The target was a prophage protein from Enterobacteriaceae.

Target sequence: MKTFKSLTLEPEIAFRQIAVMIESGLIFSVVDGEDSSDLSDCIFHLAMQYAEAAHDYARESRKNENSSRNA

Starting minibinder sequence: SETLEEKIFRRGFKVLIEDLNRKVDENAGSEDEEAVEKVAASLALALFRAMVETGLYEILKEEAKKYYPKLGPRFKKIVERVYDKVVKEKEN

Backbone model:
Amino acid sequence: MKTFKSLTLEPEIAFRQIAVMIESGLIFSVVDGEDSSDLSDCIFHLAMQYAEAAHDYARESRKNENSSRNA
Amino acid sequence: SETLEEKIFRRGFKVLIEDLNRKVDENAGSEDEEAVEKVAASLALALFRAMVETGLYEILKEEAKKYYPKLGPRFKKIVERVYDKVVKEKEN
């Protein structure tokens, strides 16, 4: 449902973007500031949602390829 | 309207920049000055790169312009160097 504005669900690109989001969350987790731990939790949750969306996309693409071959 | 990731990174930029600016100022002239500045540069670079790689370059420009005049002189130079590096990377 919530897709990132500039991000795609293609696995190669999604894996890199997820890694970048996780690095950002780790940065936020070591920063001393109001809400920094909440920011870390939010970006980790978004990275998880993105990974789930990319997984579902790749799974559907593989199903379609397999159906096309067997037809 | 602004997406959730745009809101998160705007807020994250503010929190990081304010924290690093404070730490660089607090350690100016101390035995830890150079180490603190190196860490601050590394964290700023990592965040600025992350914002570019996630498609948030326009927000990076907006936030950098907004906070730059408020920075102490030591961290200001660090942000200039890091920002220029990231802009150069994006344009190439």

All structures and binding outcomes described here were predicted by computation, and none was measured experimentally.

## Mutant 1

D to Y at binder position 19 was a predicted loss for binding. In the starting design, which served as the parent sequence, D19 on helix 1 lay against target V31 and D32 and hydrogen-bonded to the D32 backbone, despite their like charges. The mutant could not be placed reliably, so the cause remained uncertain.

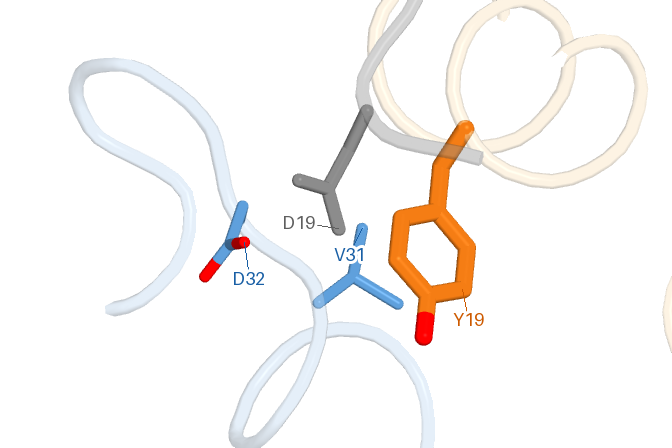
D to Y at position 19 near target V31 and D32, with the old side chain gray, the new one orange and target residues blue. Here and below, any dashes link polar atoms that lie close in one sampled model; the description keeps to bonds found in a majority of the models.

## Mutant 2

With F to D at position 9 and D to E at position 19, the modelled interaction was weakened, and no dependable binding geometry emerged. Binder F9 had rested against target S24, F28 and I43. A carboxylate probably suited this largely nonpolar patch poorly, although the two substitutions were not separated.

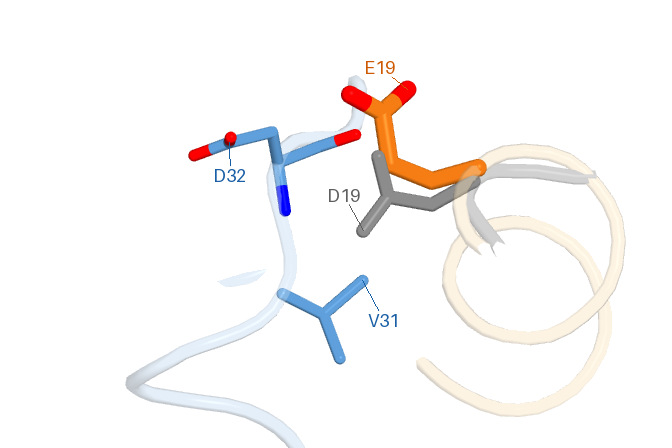
D to E at position 19, overlaid on the parent pose, with target V31 and D32.

## Mutant 3

When the binder underwent A to F at position 50 and T to S at position 54, its complex was predicted to form less readily. Both original helix 2 residues only grazed the target, A50 at V20 and S24, and T54 at S6, L7, Q17 and V20. Phenylalanine may have crowded the site, but the mutant's placement was too uncertain to tell.

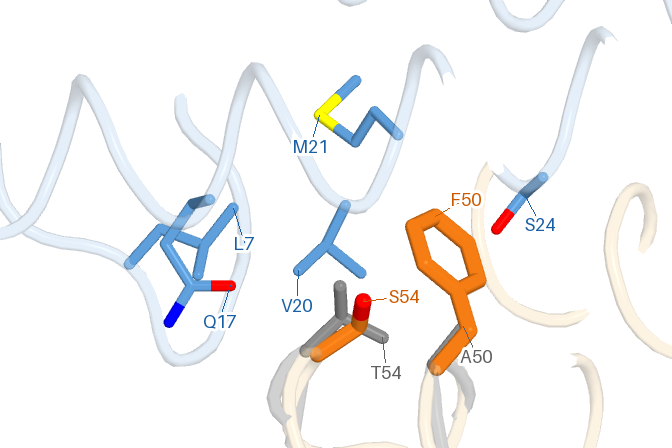
A to F at position 50 and T to S at position 54, overlaid on the parent pose, with target L7, Q17, V20, M21 and S24.

## Mutant 4

The binder carrying I to L at position 8 roughly matched the parent sequence in predicted binding and was not retained. Leucine kept the contacts with target C42 and I43 and added L39, while the salt bridge from binder R11 moved from target D35 to D38. The patch apparently accepted either aliphatic shape.

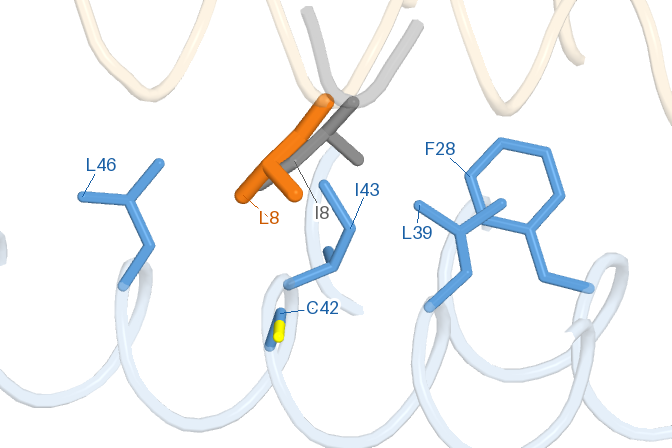
I to L at position 8, with target F28, L39, C42, I43 and L46.

## Mutant 5

Per the model, V to E at position 15 with A to R at position 46 probably boosted affinity. Binder A46 had scarcely reached target E23 and I27, whereas arginine formed a salt bridge with the first and lay against the second. Binder E15 gave up valine's packing with target G33 and L39 and sat near the like-charged D35. Arginine thus seemed the likelier contributor, though the pair was tested together. Both entered the parent sequence.

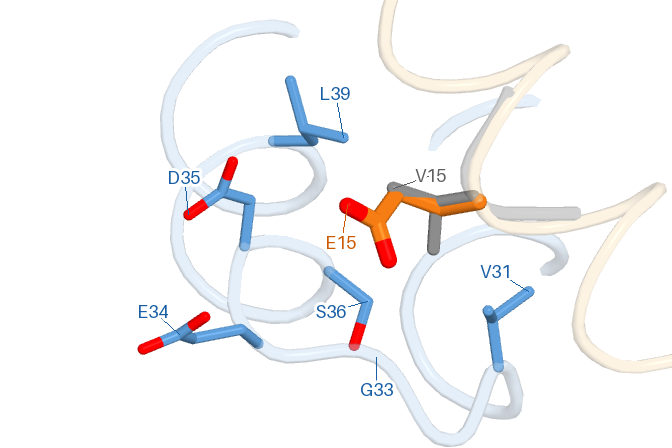
V to E at position 15, with target G33, E34, D35 and L39.

## Mutant 6

I to V at position 8 was approximately binding-neutral in the prediction and was not carried forward. Isoleucine touched target L39 and C42 in this parent; valine touched C42 and I43, and binder L4 also reached C42. A smaller nonpolar side chain appeared sufficient.

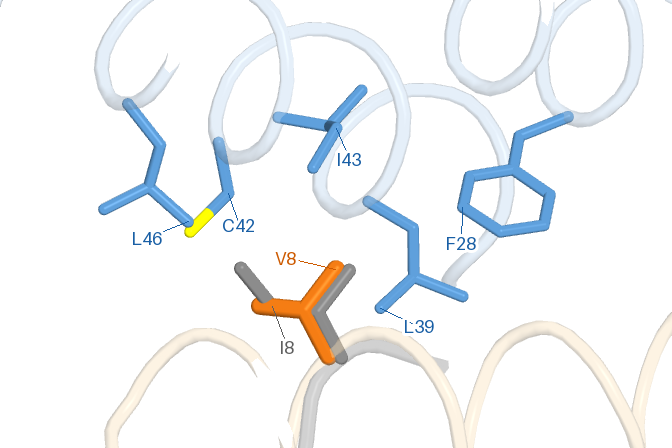
I to V at position 8, with target L39, C42 and I43.

## Mutant 7

In the mutant with T to D at position 3, the computed interaction was strengthened, and the substitution was kept. Threonine, in the binder's N-terminal loop, had touched target K2, but aspartate had no persistent partner. Elsewhere, binder T54 gained a hydrogen bond to target Q17, and binder L16 lost contact with target I27. These changes did not clearly explain the result.

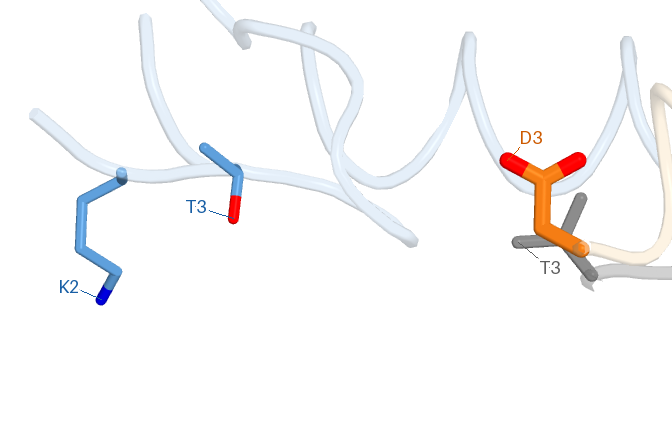
T to D at binder position 3, with the target's K2 and T3.

## Mutant 8

After R to N at position 46, the complex was expected to form far less readily, and its arrangement could not be modelled with confidence. Short, neutral asparagine presumably replaced neither arginine's salt bridge to target E23 nor its packing against I27. That account was incomplete, since earlier designs had docked with alanine here.

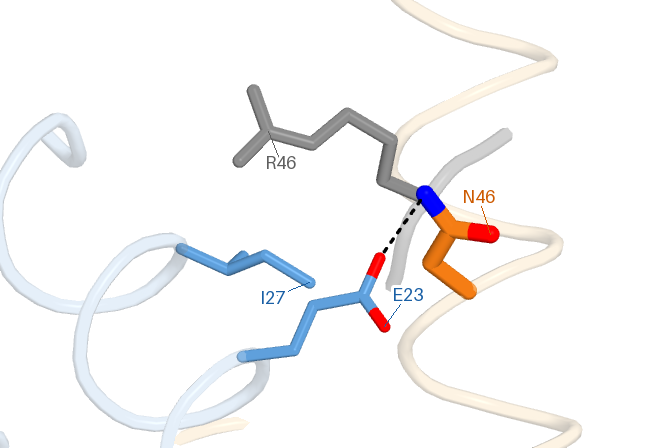
R to N at position 46, with target E23 and I27.

## Mutant 9

The binder bearing L to F at position 16 underperformed the parent sequence in predicted binding. Phenylalanine kept leucine's contact with target V31 and added I27. However, binder E53 no longer packed against target R16, and binder T54 lost its hydrogen bond to target Q17, suggesting that the larger ring disturbed the fit of helix 2.

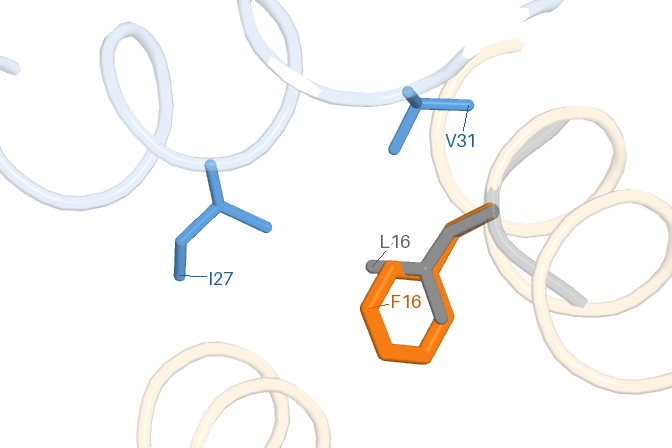
L to F at position 16, with target I27 and V31.

## Mutant 10

According to the model, F to G at position 9 with R to W at position 11 probably lowered affinity greatly, leaving no credible bound arrangement. Binder F9 had covered target S24 and F28, while binder R11 had paired with target D35 and leaned on L39. Removing the ring, removing the charge or destabilizing the helix with glycine could each have contributed.

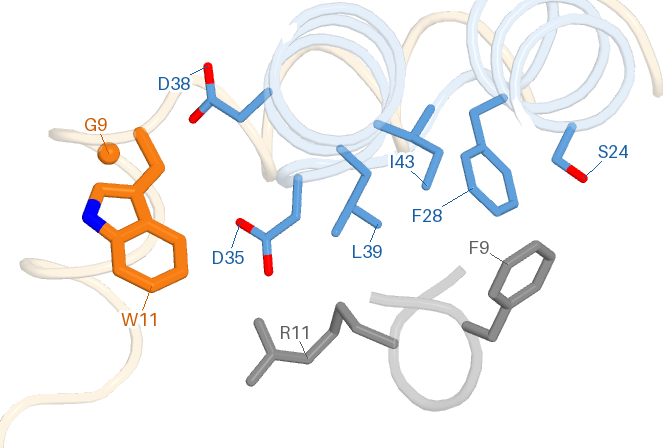
F to G at position 9 and R to W at position 11, overlaid on the parent pose, with target S24, F28, D35 and L39.

## Mutant 11

R to N at position 11 with E to H at position 15 was a large predicted loss for binding. Asparagine still touched target L39 but lacked the salt bridge to D35. Histidine hydrogen-bonded to target D35 and contacted D35 and L39, giving up glutamate's contact with G33 and its hydrogen bond to the E34 backbone. Relieving the like-charge pairing at position 15 apparently did not offset these losses.

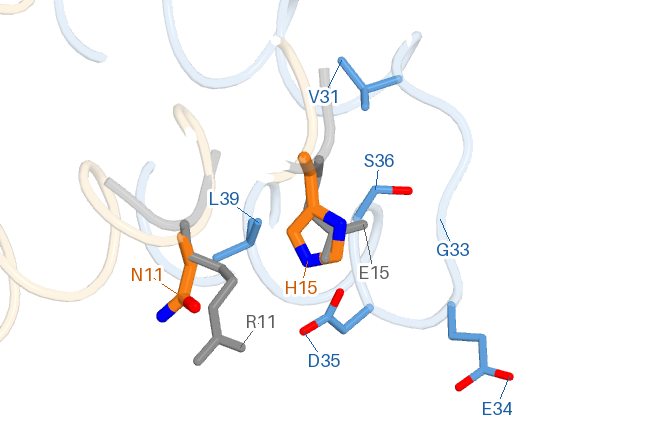
R to N at position 11 and E to H at position 15, with target G33, E34, D35 and L39.

## Mutant 12

With E to S at position 53, the modelled interaction was greatly weakened. Serine kept the contact with target V20 and made a backbone hydrogen bond to Q17, but glutamate's salt bridge and packing with R16 disappeared, which was the likely cause. Binder L43 and T54 also lost their respective contacts with target V30 and Q17.

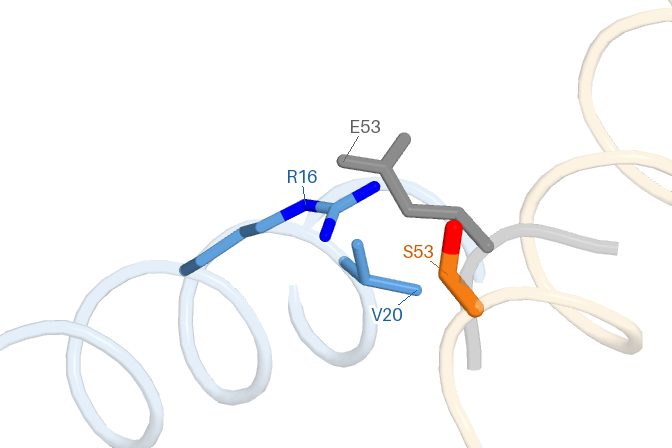
E to S at position 53, with target R16 and V20.

## Mutant 13

When the binder underwent T to L at position 54, the complex was predicted to form more readily. Threonine's hydrogen bond to target Q17 gave way to packing against Q17, V20 and M21, suggesting that nonpolar coverage was worth more here than the polar link. This mutant became the parent sequence.

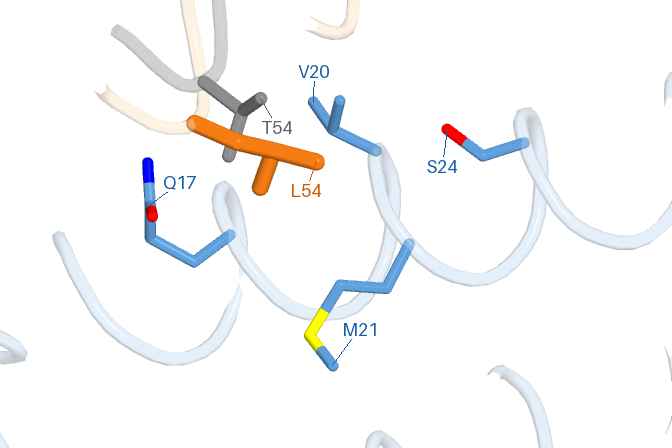
T to L at position 54, with target Q17, V20, M21 and S24.

## Mutant 14

The binder carrying I to E at position 8 fell far short of the parent sequence in predicted binding. Contacts shifted from target C42 and I43 to C42 and L46, setting a charge against a hydrophobic surface, probably at a desolvation cost. Binder R11 also lost its salt bridge to target D35, and binder E15 its links to target G33 and E34.

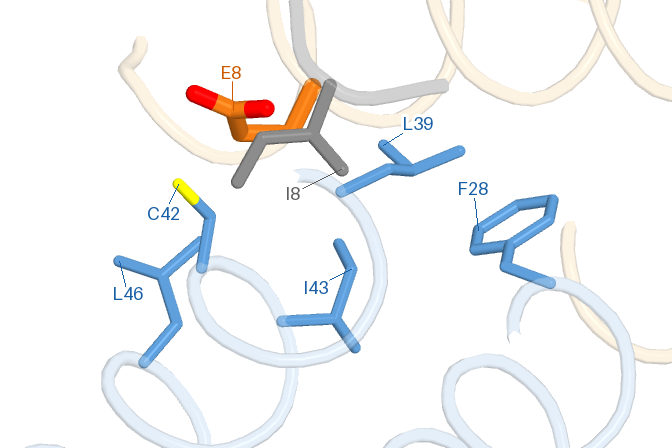
I to E at position 8, with target C42, I43 and L46.

## Mutant 15

Per the model, R to Y at position 46 with L to M at position 47 probably lowered affinity. Tyrosine lacked the salt bridge to target E23 and only brushed I27. Methionine kept leucine's contact with target F28 and added S24 and I27. The missing charge pair was a plausible cause, consistent with mutant 8, although methionine's own effect was unknown.

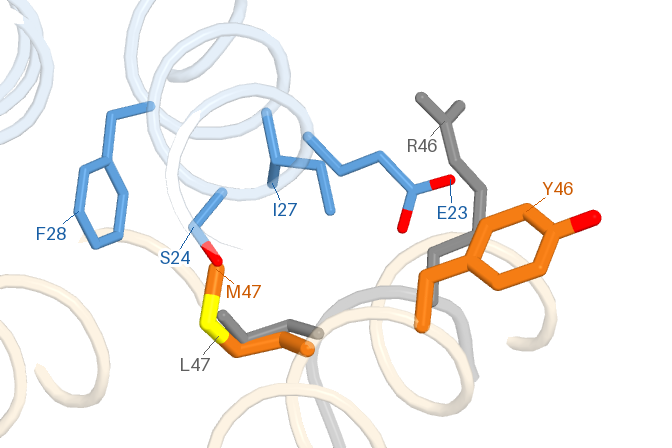
R to Y at position 46 and L to M at position 47, with target E23, S24, I27 and F28.

## Mutant 16

E to L at position 5 with L to G at position 20 was a computed gain for binding, and both were retained. Glutamate had touched only target L46, whereas L5 reached target F4, L7 and L46. Binder S1 and D3 gained backbone-mediated hydrogen bonds with target K5, and D3 also met target F4. Position 20 made no lasting target contact in either form, so hydrophobic packing at position 5 was the likelier explanation, though it was not isolated.

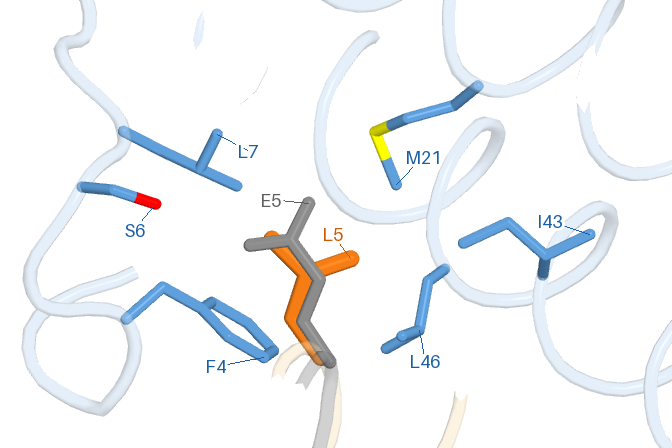
E to L at position 5, with target F4, L7 and L46.

## Mutant 17

In the mutant with F to Y at position 9, the predicted interaction was essentially preserved. Tyrosine kept the ring contacts with target S24, F28 and I43 and added a hydrogen bond to S24, which perhaps only repaid the cost of burying a hydroxyl. The parent sequence was unchanged.

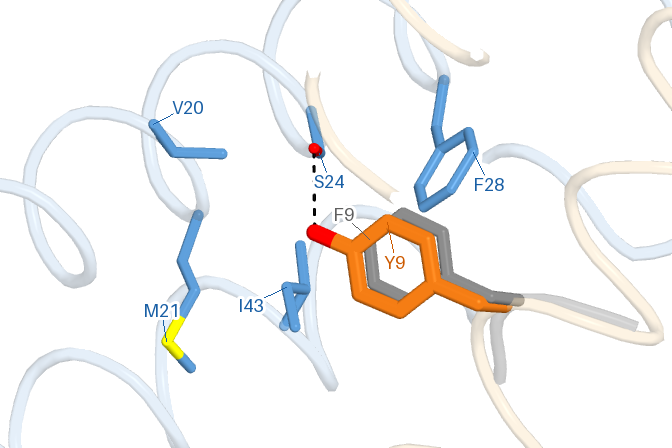
F to Y at position 9, with target S24, F28 and I43.

## Mutant 18

Following L to Y at position 54, the complex was expected to form less readily. Tyrosine still covered target Q17, V20 and M21, but the position's backbone hydrogen bond moved from target S6 to Q17. Although binder L5 and L47 gained packing, binder D3 and E6 lost their contacts with the target's F4–K5 segment. The bulkier ring may have displaced that segment.

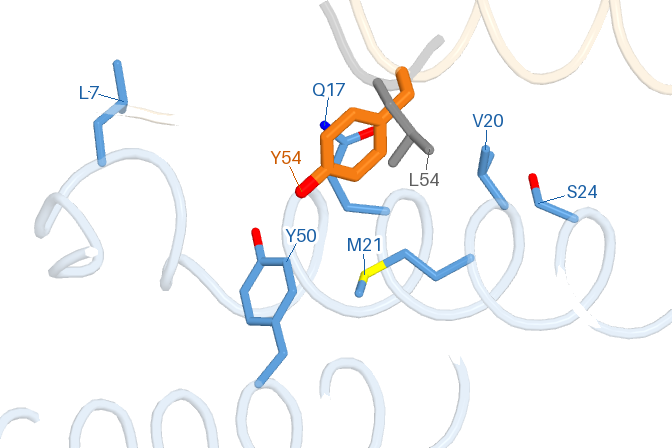
L to Y at position 54, with target L7, Q17, V20 and M21.

## Final design and target preferences

Mutant 16 was the best design overall, with predicted binding far better than that of the start. It carried T to D at position 3, E to L at position 5, V to E at position 15, L to G at position 20, A to R at position 46 and T to L at position 54.

Final sequence: SEDLLEKIFRRGFKELIEDGNRKVDENAGSEDEEAVEKVAASLALRLFRAMVELGLYEILKEEAKKYYPKLGPRFKKIVERVYDKVVKEKEN

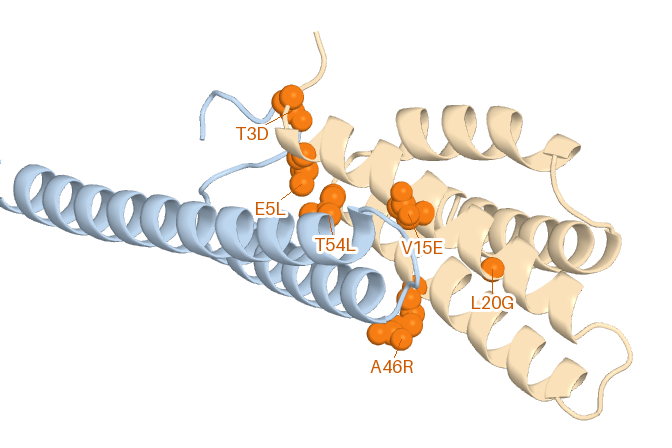
The final complex, with the target pale blue, the binder pale orange and side chains that differ from the start as orange spheres.

The predictions favored a hydrophobic center bordered by complementary charges. On helix 1, this meant an aliphatic residue at position 8 against target C42 and I43, phenylalanine or tyrosine at position 9 against target S24 and F28, and probably leucine at position 5 against target F4, L7 and L46. On helix 2, leucine at position 54 suited target Q17, V20 and M21. Around these, the favored charge pairs were binder R46 with target E23, binder E53 with target R16 and, on evidence from double mutants, binder R11 with target D35. Aspartate was preferred to threonine at position 3 and to tyrosine at position 19, where it bonded to the target D32 backbone.

The predictions disfavored acidic residues in the hydrophobic center, neutral replacements for those three charged binder residues, and aromatic rings in place of leucine at positions 16 and 54. Added local contacts brought no predicted benefit in those two aromatic mutants, which lost interactions elsewhere in the interface.